The binder covers a largely helical surface of a bacterial putative pterin-4-alpha-carbinolamine dehydratase, where leucine and alanine side chains lie among charged residues and both ends of the target chain come within reach. The binder is a nanobody. Every structure and binding outcome described here is a computational prediction, not a measurement.

Target sequence: MKLADEQCQPVPRDQTPLGSVQASELMNDIPGWSLREMALEREFAFSGFPEAMAFANRIADLAQAQDHHPDITISYDKVRLVLVTQRIHGLSRNDFILAAKINRLHSGAS

Starting nanobody: QVQLQESGGGLVQAGGSLRLSCAASGNTDGIHSMGWYRQAPGKEREFVAAIFRDGFTLYADSVKGRFTISRDNAKNTVYLQMNSLKPEDTAVYYCASLSLKYWGQGTQVTVSS

The predicted pose of the binder on its target:
Amino acid sequence: MKLADEQCQPVPRDQTPLGSVQASELMNDIPGWSLREMALEREFAFSGFPEAMAFANRIADLAQAQDHHPDITISYDKVRLVLVTQRIHGLSRNDFILAAKINRLHSGAS
Amino acid sequence: QVQLQESGGGLVQAGGSLRLSCAASGNTDGIHSMGWYRQAPGKEREFVAAIFRDGFTLYADSVKGRFTISRDNAKNTVYLQMNSLKPEDTAVYYCASLSLKYWGQGTQVTVSS
Repeated sequence: MKLADEQCQPVPRDQTPLGSVQASELMNDIPGWSLREMALEREFAFSGFPEAMAFANRIADLAQAQDHHPDITISYDKVRLVLVTQRIHGLSRNDFILAAKINRLHSGAS
Repeated sequence: QVQLQESGGGLVQAGGSLRLSCAASGNTDGIHSMGWYRQAPGKEREFVAAIFRDGFTLYADSVKGRFTISRDNAKNTVYLQMNSLKPEDTAVYYCASLSLKYWGQGTQVTVSS
């Protein structure tokens, strides 16, 4: 199953965050994202503010549906996303699932 | 609670067309963003198409250019127009909310060669 087709699952507070090897292997499924201080980060550029806002709103729909929410920063024609699983202070598979869904959303936009 | 009901499946020759419908009822607050998924025997479920709150549509590469997702908000109904059908499109087709929390019962599509 493609990572983008998976569904985010509840993460118990006592779950161990993904280790660096596991996270690095999953990075191969989310091209364009960076792994920084055990968080995932990517910036997307658009033709203007309306396109950036439309993309952010679609991400909001995805995040709400998955009950897993990125930090979203809108800076005019750019959207910067940061994904981490706050309750375990690190990365979970959910972070990678949502990043893959966002990549699919972006590749369908122009 | 939301209930989703698919219809429009059937047997069709390769190259033919079908139009699937997904009617939503109940508390439809999450229904604006919907998708279609399919599952062939012995295979994992796969994404086919989605339509977002603002009308943006997204397609799997395998169906892009052949399938069209659309929505009639007045009828709380989402459609999948399937053209140029191939035997590999044979599957049970499910509509689902974007969360994948609500699923329909599925409708069988069979494409004969």

Residues are numbered sequentially along each chain, without an antibody numbering scheme. At the start, the binder's CDR2 lays F52, F56 and L58 around target L105, while its R53 and D54 form salt bridges with target D61 and R58, respectively. CDR3 residues L98, S99 and L100 run from target D61, L62 and A65 to Q7. Framework residues E44 and F47 meet target M1 and R104. Each variant is made from, and compared with, the parent sequence, meaning the best design so far.

## Variant 1: S33K/F56V/L100T

S33K/F56V/L100T, one change in each CDR, is predicted to diminish binding greatly. In the parent sequence, S33 grazes target D61, F56 lies against target R58, L105 and A109, and L100 meets target Q7. The variant cannot be placed reliably on the target. Lost hydrophobic surface may contribute, but the changes cannot be judged separately.

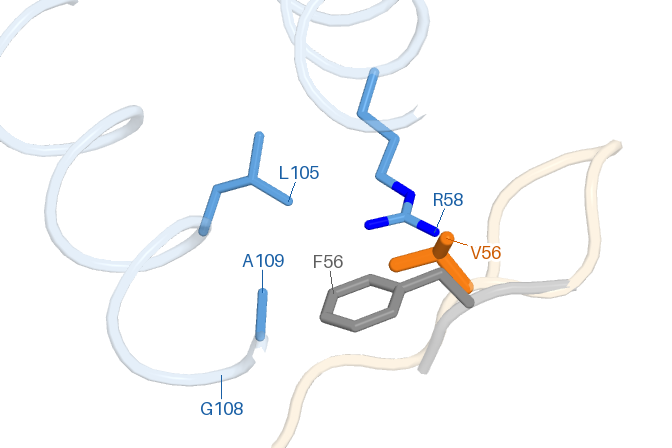
F56V on the parent's pose, with the old side chain gray, the new one orange and target R58, L105, G108 and A109 blue. Each close-up shows one of several predicted models, with close polar atoms joined by dashes; a bond that most other predictions lack is treated as absent in the text.

## Variant 2: F52N

With F52N in CDR2, predicted binding is far weaker. The phenyl ring spans target R58, L62 and L105, and no dependable binding position emerges without it. A small polar amide is probably a poor cover for these leucines.

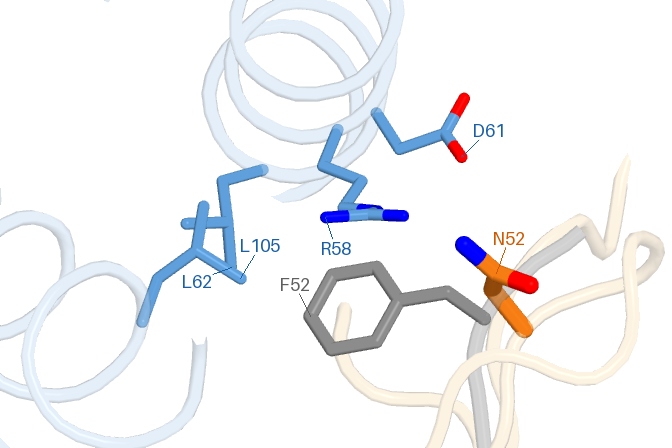
F52N on the parent's pose, beside target R58, D61, L62 and L105.

## Variant 3: L98R

The CDR3 change L98R is computed to be strongly unfavorable. Leucine rests against target D61, L62 and A65, whereas the variant's placement is uncertain. Despite the nearby aspartate, a long charged side chain seems ill suited to this partly nonpolar spot.

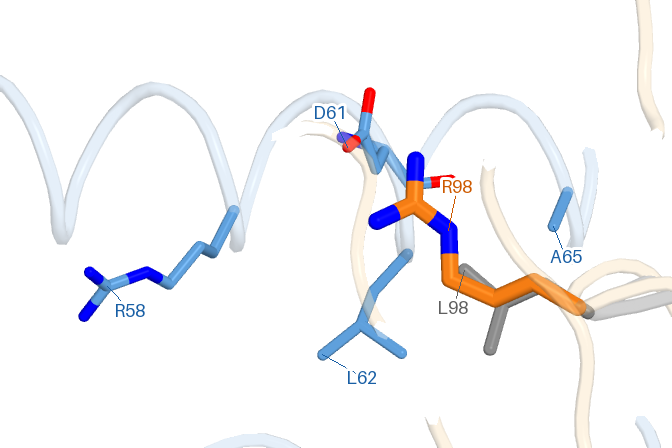
L98R on the parent's pose, beside target R58, D61, L62 and A65.

## Variant 4: L98F

L98F is predicted to boost binding. Phenylalanine keeps the contact with target L62, gives up those with D61 and A65, and makes a backbone hydrogen bond to target Q66. Binder R53 also gains a backbone hydrogen bond to target D61. Staying nonpolar while allowing these bonds may be the advantage. This variant becomes the parent sequence.

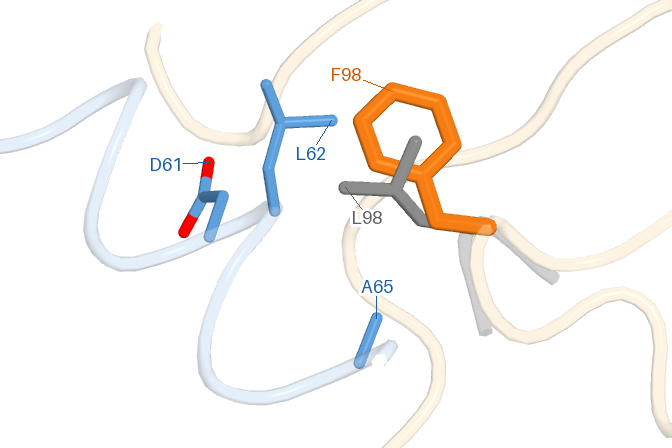
L98F with target D61, L62 and A65.

## Variant 5: F52L

F52L brings a large predicted loss. The ring reaches target R58, D61, L62 and L105, but leucine reaches only R58. The backbone hydrogen bonds from binder R53 to target D61 and from binder S99 to target Q7 also disappear. Together with F52N, this suggests that the position needs the breadth of a ring as well as hydrophobicity.

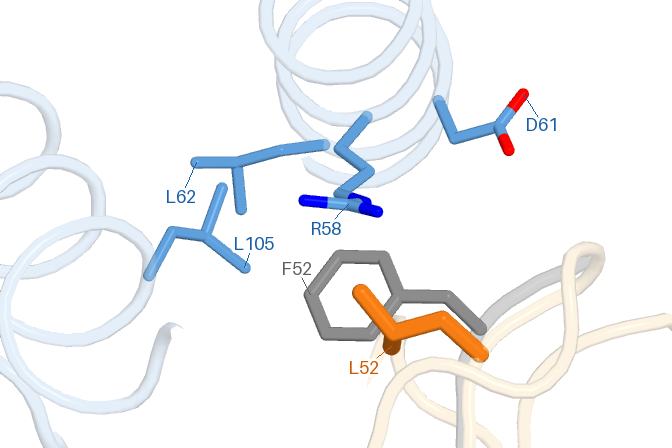
F52L with target R58, D61, L62 and L105.

## Variant 6: L58I

Predicted affinity is higher with L58I in CDR2. Leucine contacts target R104 and L105, while isoleucine, which branches nearer the backbone, sits against target G108. The nanobody shifts, bringing its H32 to target D61 and its F98 to target R104 and L105, although some contacts go, including that of binder F52 with target L62. The benefit may come from the new seating as a whole. L58I is carried forward.

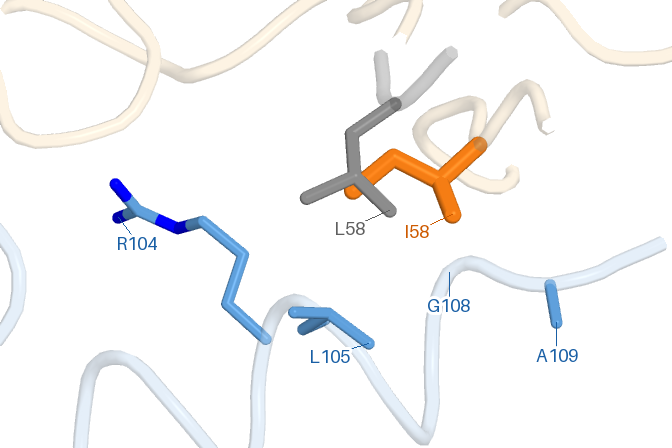
L58I with target R104, L105, G108 and A109.

## Variant 7: R53S

R53S in CDR2 is computed to be highly unfavorable. The salt bridge to target D61 gives way to side-chain and backbone hydrogen bonds with the same residue, and binder S99 loses contact with target Q66. In this parent sequence, neutral hydrogen bonds apparently do not make up for the charge pair.

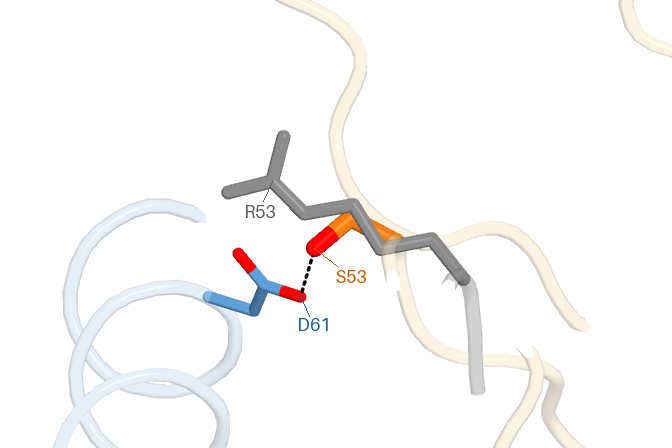
R53S with target D61.

## Variant 8: D29F

D29F in CDR1 leaves predicted binding essentially unchanged. Neither side chain engages the target consistently, which probably explains why so different a residue is tolerated. Binder F47 gains a contact with target G108, but the parent sequence stays as it is.

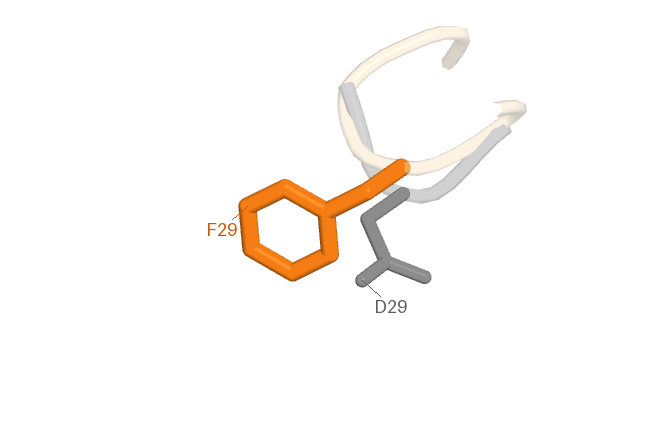
D29F, with no target residue near enough to be drawn.

## Variant 9: H32N/R53H/S99W

Predicted affinity is much lower for H32N/R53H/S99W. N32 keeps the contact with target D61 and adds a hydrogen bond, but H53 loses the salt bridge. W99 spreads over target D61, L62, A65, K101 and L105, replacing serine's backbone hydrogen bonds to target Q7 and K101. Binder F98 meanwhile leaves target L62 and L105, so tryptophan may be displacing its neighbor, though its effect is not isolated.

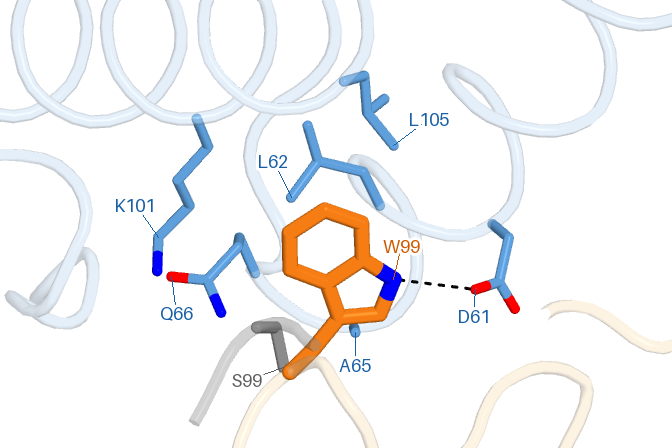
S99W with target D61, L62, A65, Q66, K101 and L105.

## Variant 10: F98Y

F98Y is predicted to diminish binding sharply. Tyrosine still meets target L62 and R104 but no longer L105, and binder S99 loses its hold on target Q7, Q66 and K101. The added hydroxyl may be hard to accommodate near the leucines, unsettling the adjoining loop.

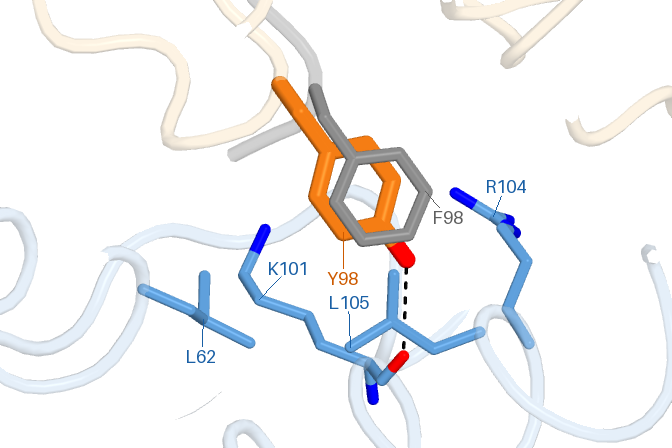
F98Y with target L62, K101, R104 and L105.

## Variant 11: T57A/Y59R/F98I

T57A/Y59R/F98I gives a large predicted loss. In CDR2, A57 drops threonine's faint contact with target A109 and S110, while R59 preserves the backbone hydrogen bond to target G108. I98 keeps target L62 but trades R104 and L105 for A65, and binder S99 loses its bond to target Q7. Rearrangement of CDR3 is a plausible cause, though the CDR2 changes may share the blame.

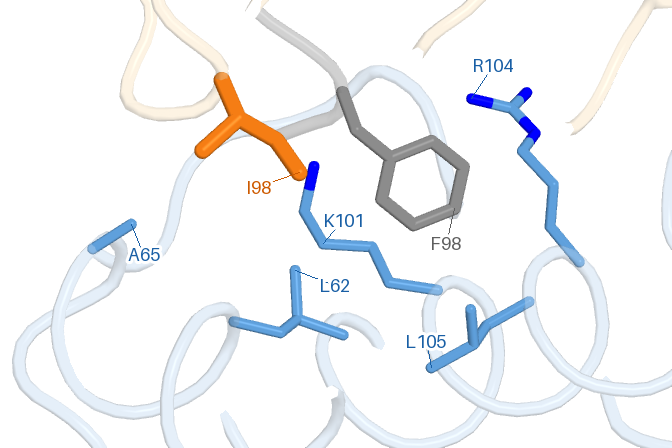
F98I with target L62, A65, K101, R104 and L105.

## Variant 12: F56E

Predicted binding is much weaker with F56E in CDR2. The ring covers target R58, L105 and A109, and the variant finds no convincing position. Glutamate could in principle pair with the arginine, but nonpolar coverage appears to matter more here.

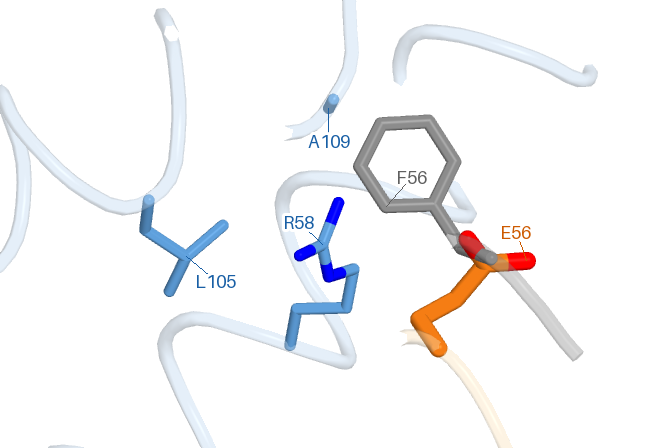
F56E with target R58, L105 and A109.

## Variant 13: I58V

I58V is computed to be unfavorable. Although a carbon shorter, valine touches target R104 and L105 as well as G108. Elsewhere, binder F98 leaves target L62 and binder S99 releases target Q66 and K101. These CDR3 losses may outweigh the added contacts.

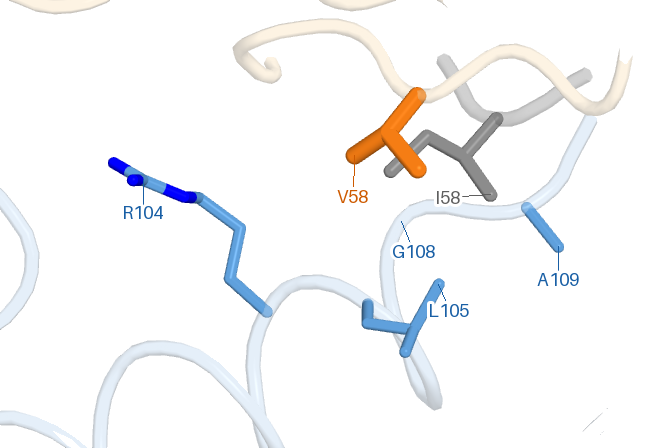
I58V with target R104, L105, G108 and A109.

## Variant 14: I58M

With I58M, predicted affinity is far lower. Methionine contacts target R104 and L105 instead of G108, and the nanobody moves, losing the contacts that its H32 and F98 gained with L58I. A flexible, unbranched side chain seems not to support the same seating.

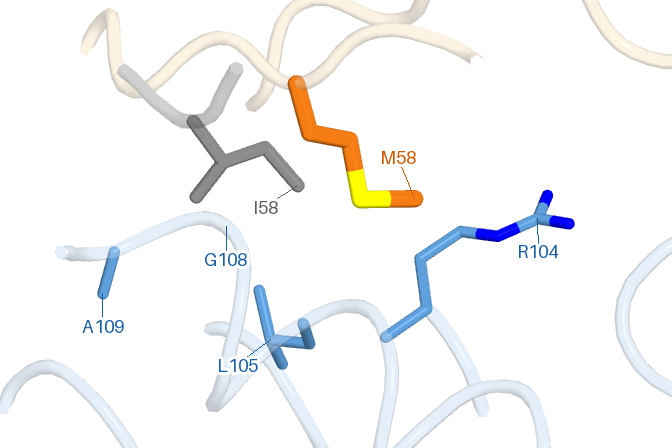
I58M with target R104, L105, G108 and A109.

## Variant 15: F98L/S99T/L100I

The CDR3 combination F98L/S99T/L100I is predicted to diminish binding. The parent loop contacts target D5, L62, Q66, R104 and L105 and hydrogen-bonds to target Q7 and K101. In the repositioned variant, L98 and T99 only skim the area around target A65, and I100 has no lasting partner. New contacts from binder F52 and F56 to the target's leucines may partly offset the looser loop.

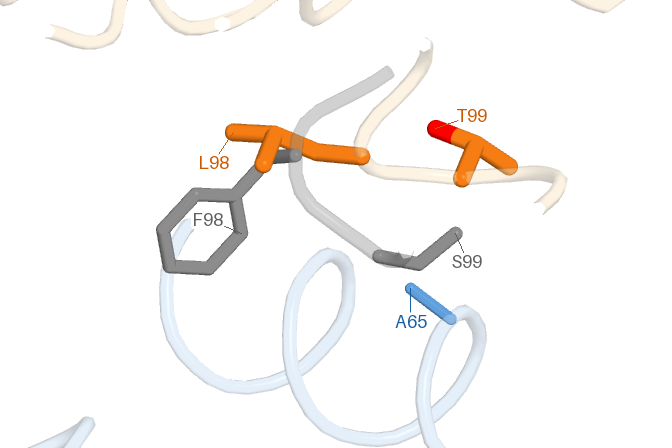
S99T and F98L near target A65, with the parent laid onto the variant's pose.

## Variant 16: D29F/R53S/F98L

Predicted binding is stronger with D29F/R53S/F98L. F29 has no consistent target contact, S53 replaces the salt bridge to target D61 with hydrogen bonds, and L98 keeps target L62 while exchanging R104 and L105 for D61 and A65. Binder F52, D54 and F56 gain contacts with target L62, R58 and L105, respectively, while binder H32 and S99 lose some of theirs.

Alone, R53S is a large predicted loss and D29F is neutral, so the changes seem to depend on context. Perhaps smaller side chains at both 53 and 98 let CDR2 settle more closely. All three changes pass into the parent sequence.

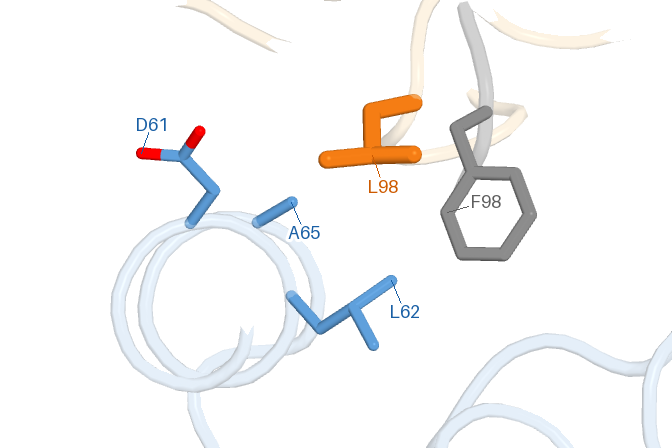
F98L near target D61, L62 and A65, with the earlier binder laid onto the new pose.

## Variant 17: Y59Q/S99Q/K101T

Y59Q/S99Q/K101T is computed to be very unfavorable. Q59 retains the backbone bond to target G108 and hydrogen-bonds to target S110, where tyrosine rested. Q99 stays against target A65, but its backbone bond moves from target Q66 to Q7. Binder residue 101 only brushes target Q7 in either form. These modest differences do not explain the size of the loss.

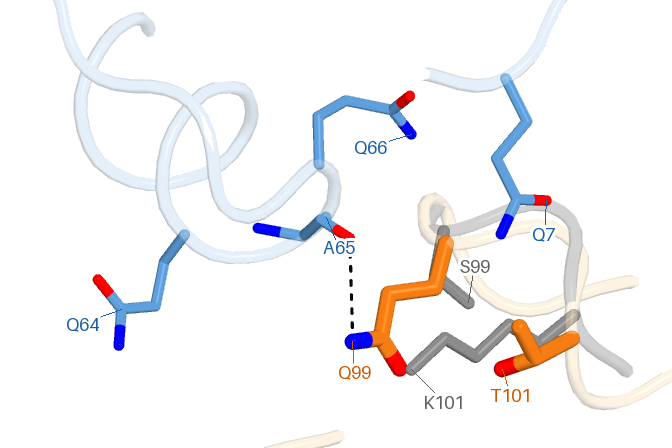
S99Q and K101T with target Q7, Q64, A65 and Q66.

## Variant 18: I58N

A large predicted loss follows I58N. Isoleucine now lies against target R104, L105 and G108, which asparagine scarcely reaches. Binder F52 also leaves target L62, and binder S53 loses its backbone bond to target D61. A polar residue here probably deprives the rest of CDR2 of hydrophobic support.

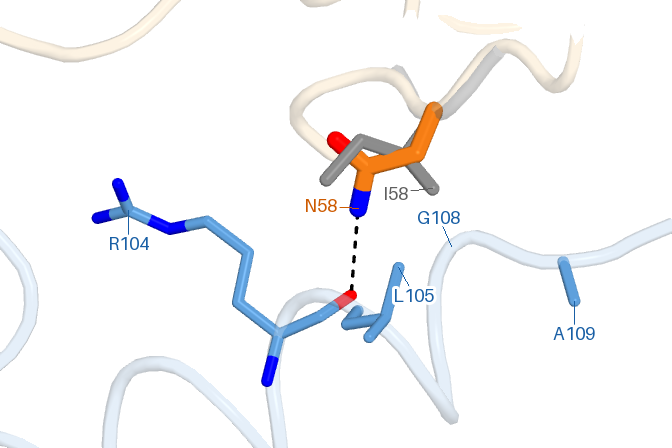
I58N with target R104, L105, G108 and A109.

## Variant 19: L100F

L100F in CDR3 makes predicted binding far weaker. Leucine contacts target D5 and Q7, phenylalanine only Q7, and binder L98 comes away from target D61, L62 and A65. The bulkier ring may lever the loop off that helix.

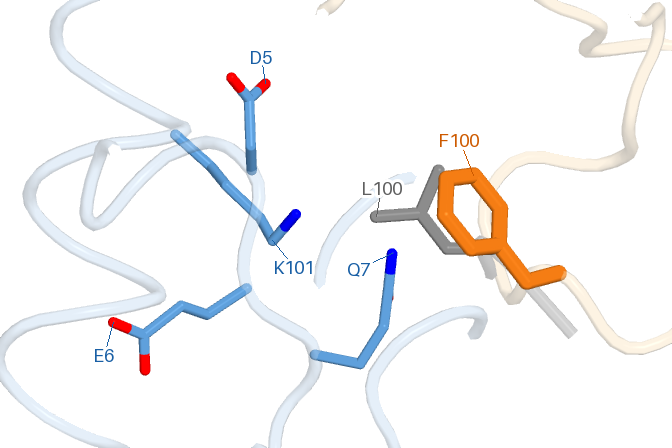
L100F with target D5, E6, Q7 and K101.

## What the predictions favor

The best design is variant 16, which differs from the start by D29F/R53S/L58I, position 98 having returned to leucine. Its predicted binding is far stronger than that of the starting nanobody, and its interface is modelled with confidence.

Final sequence: QVQLQESGGGLVQAGGSLRLSCAASGNTFGIHSMGWYRQAPGKEREFVAAIFSDGFTIYADSVKGRFTISRDNAKNTVYLQMNSLKPEDTAVYYCASLSLKYWGQGTQVTVSS

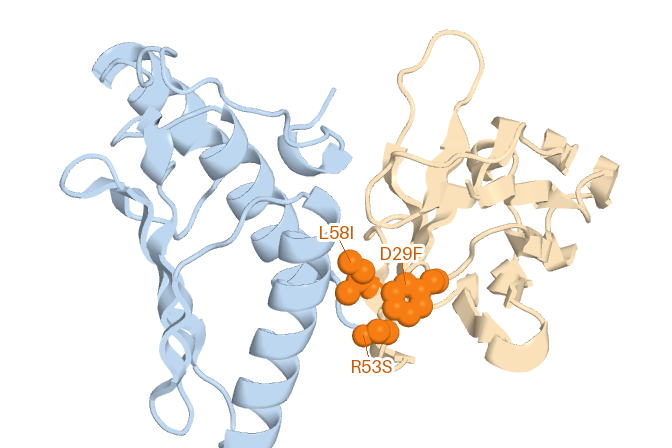
The final complex, with the target pale blue, the binder pale orange and side chains that differ from the start as orange spheres.

The predictions favor a hydrophobic CDR2 face over target L62, L105 and their neighbors. That means phenylalanine at binder positions 52 and 56, and isoleucine at 58, where it outperforms leucine, valine, methionine and asparagine. Polar contacts border this core: binder D54 pairs with target R58, binder S33 and S53 hydrogen-bond to target D61, and binder Y59 and K64 bond to the backbone of the target's C-terminal end.

In CDR3, the favored designs have leucine or phenylalanine at 98, serine at 99 and leucine at 100. Binder positions 53 and 98 are best chosen together, since arginine is preferred alongside F98, while serine does well in the design with L98 and F29. Position 29 shows no clear preference by itself.

For predicted affinity, the changes to avoid are shrinking the CDR2 rings, putting polar or charged groups at binder positions 52, 56, 58 or 98, and adding bulk at 100 or, less certainly, at 99.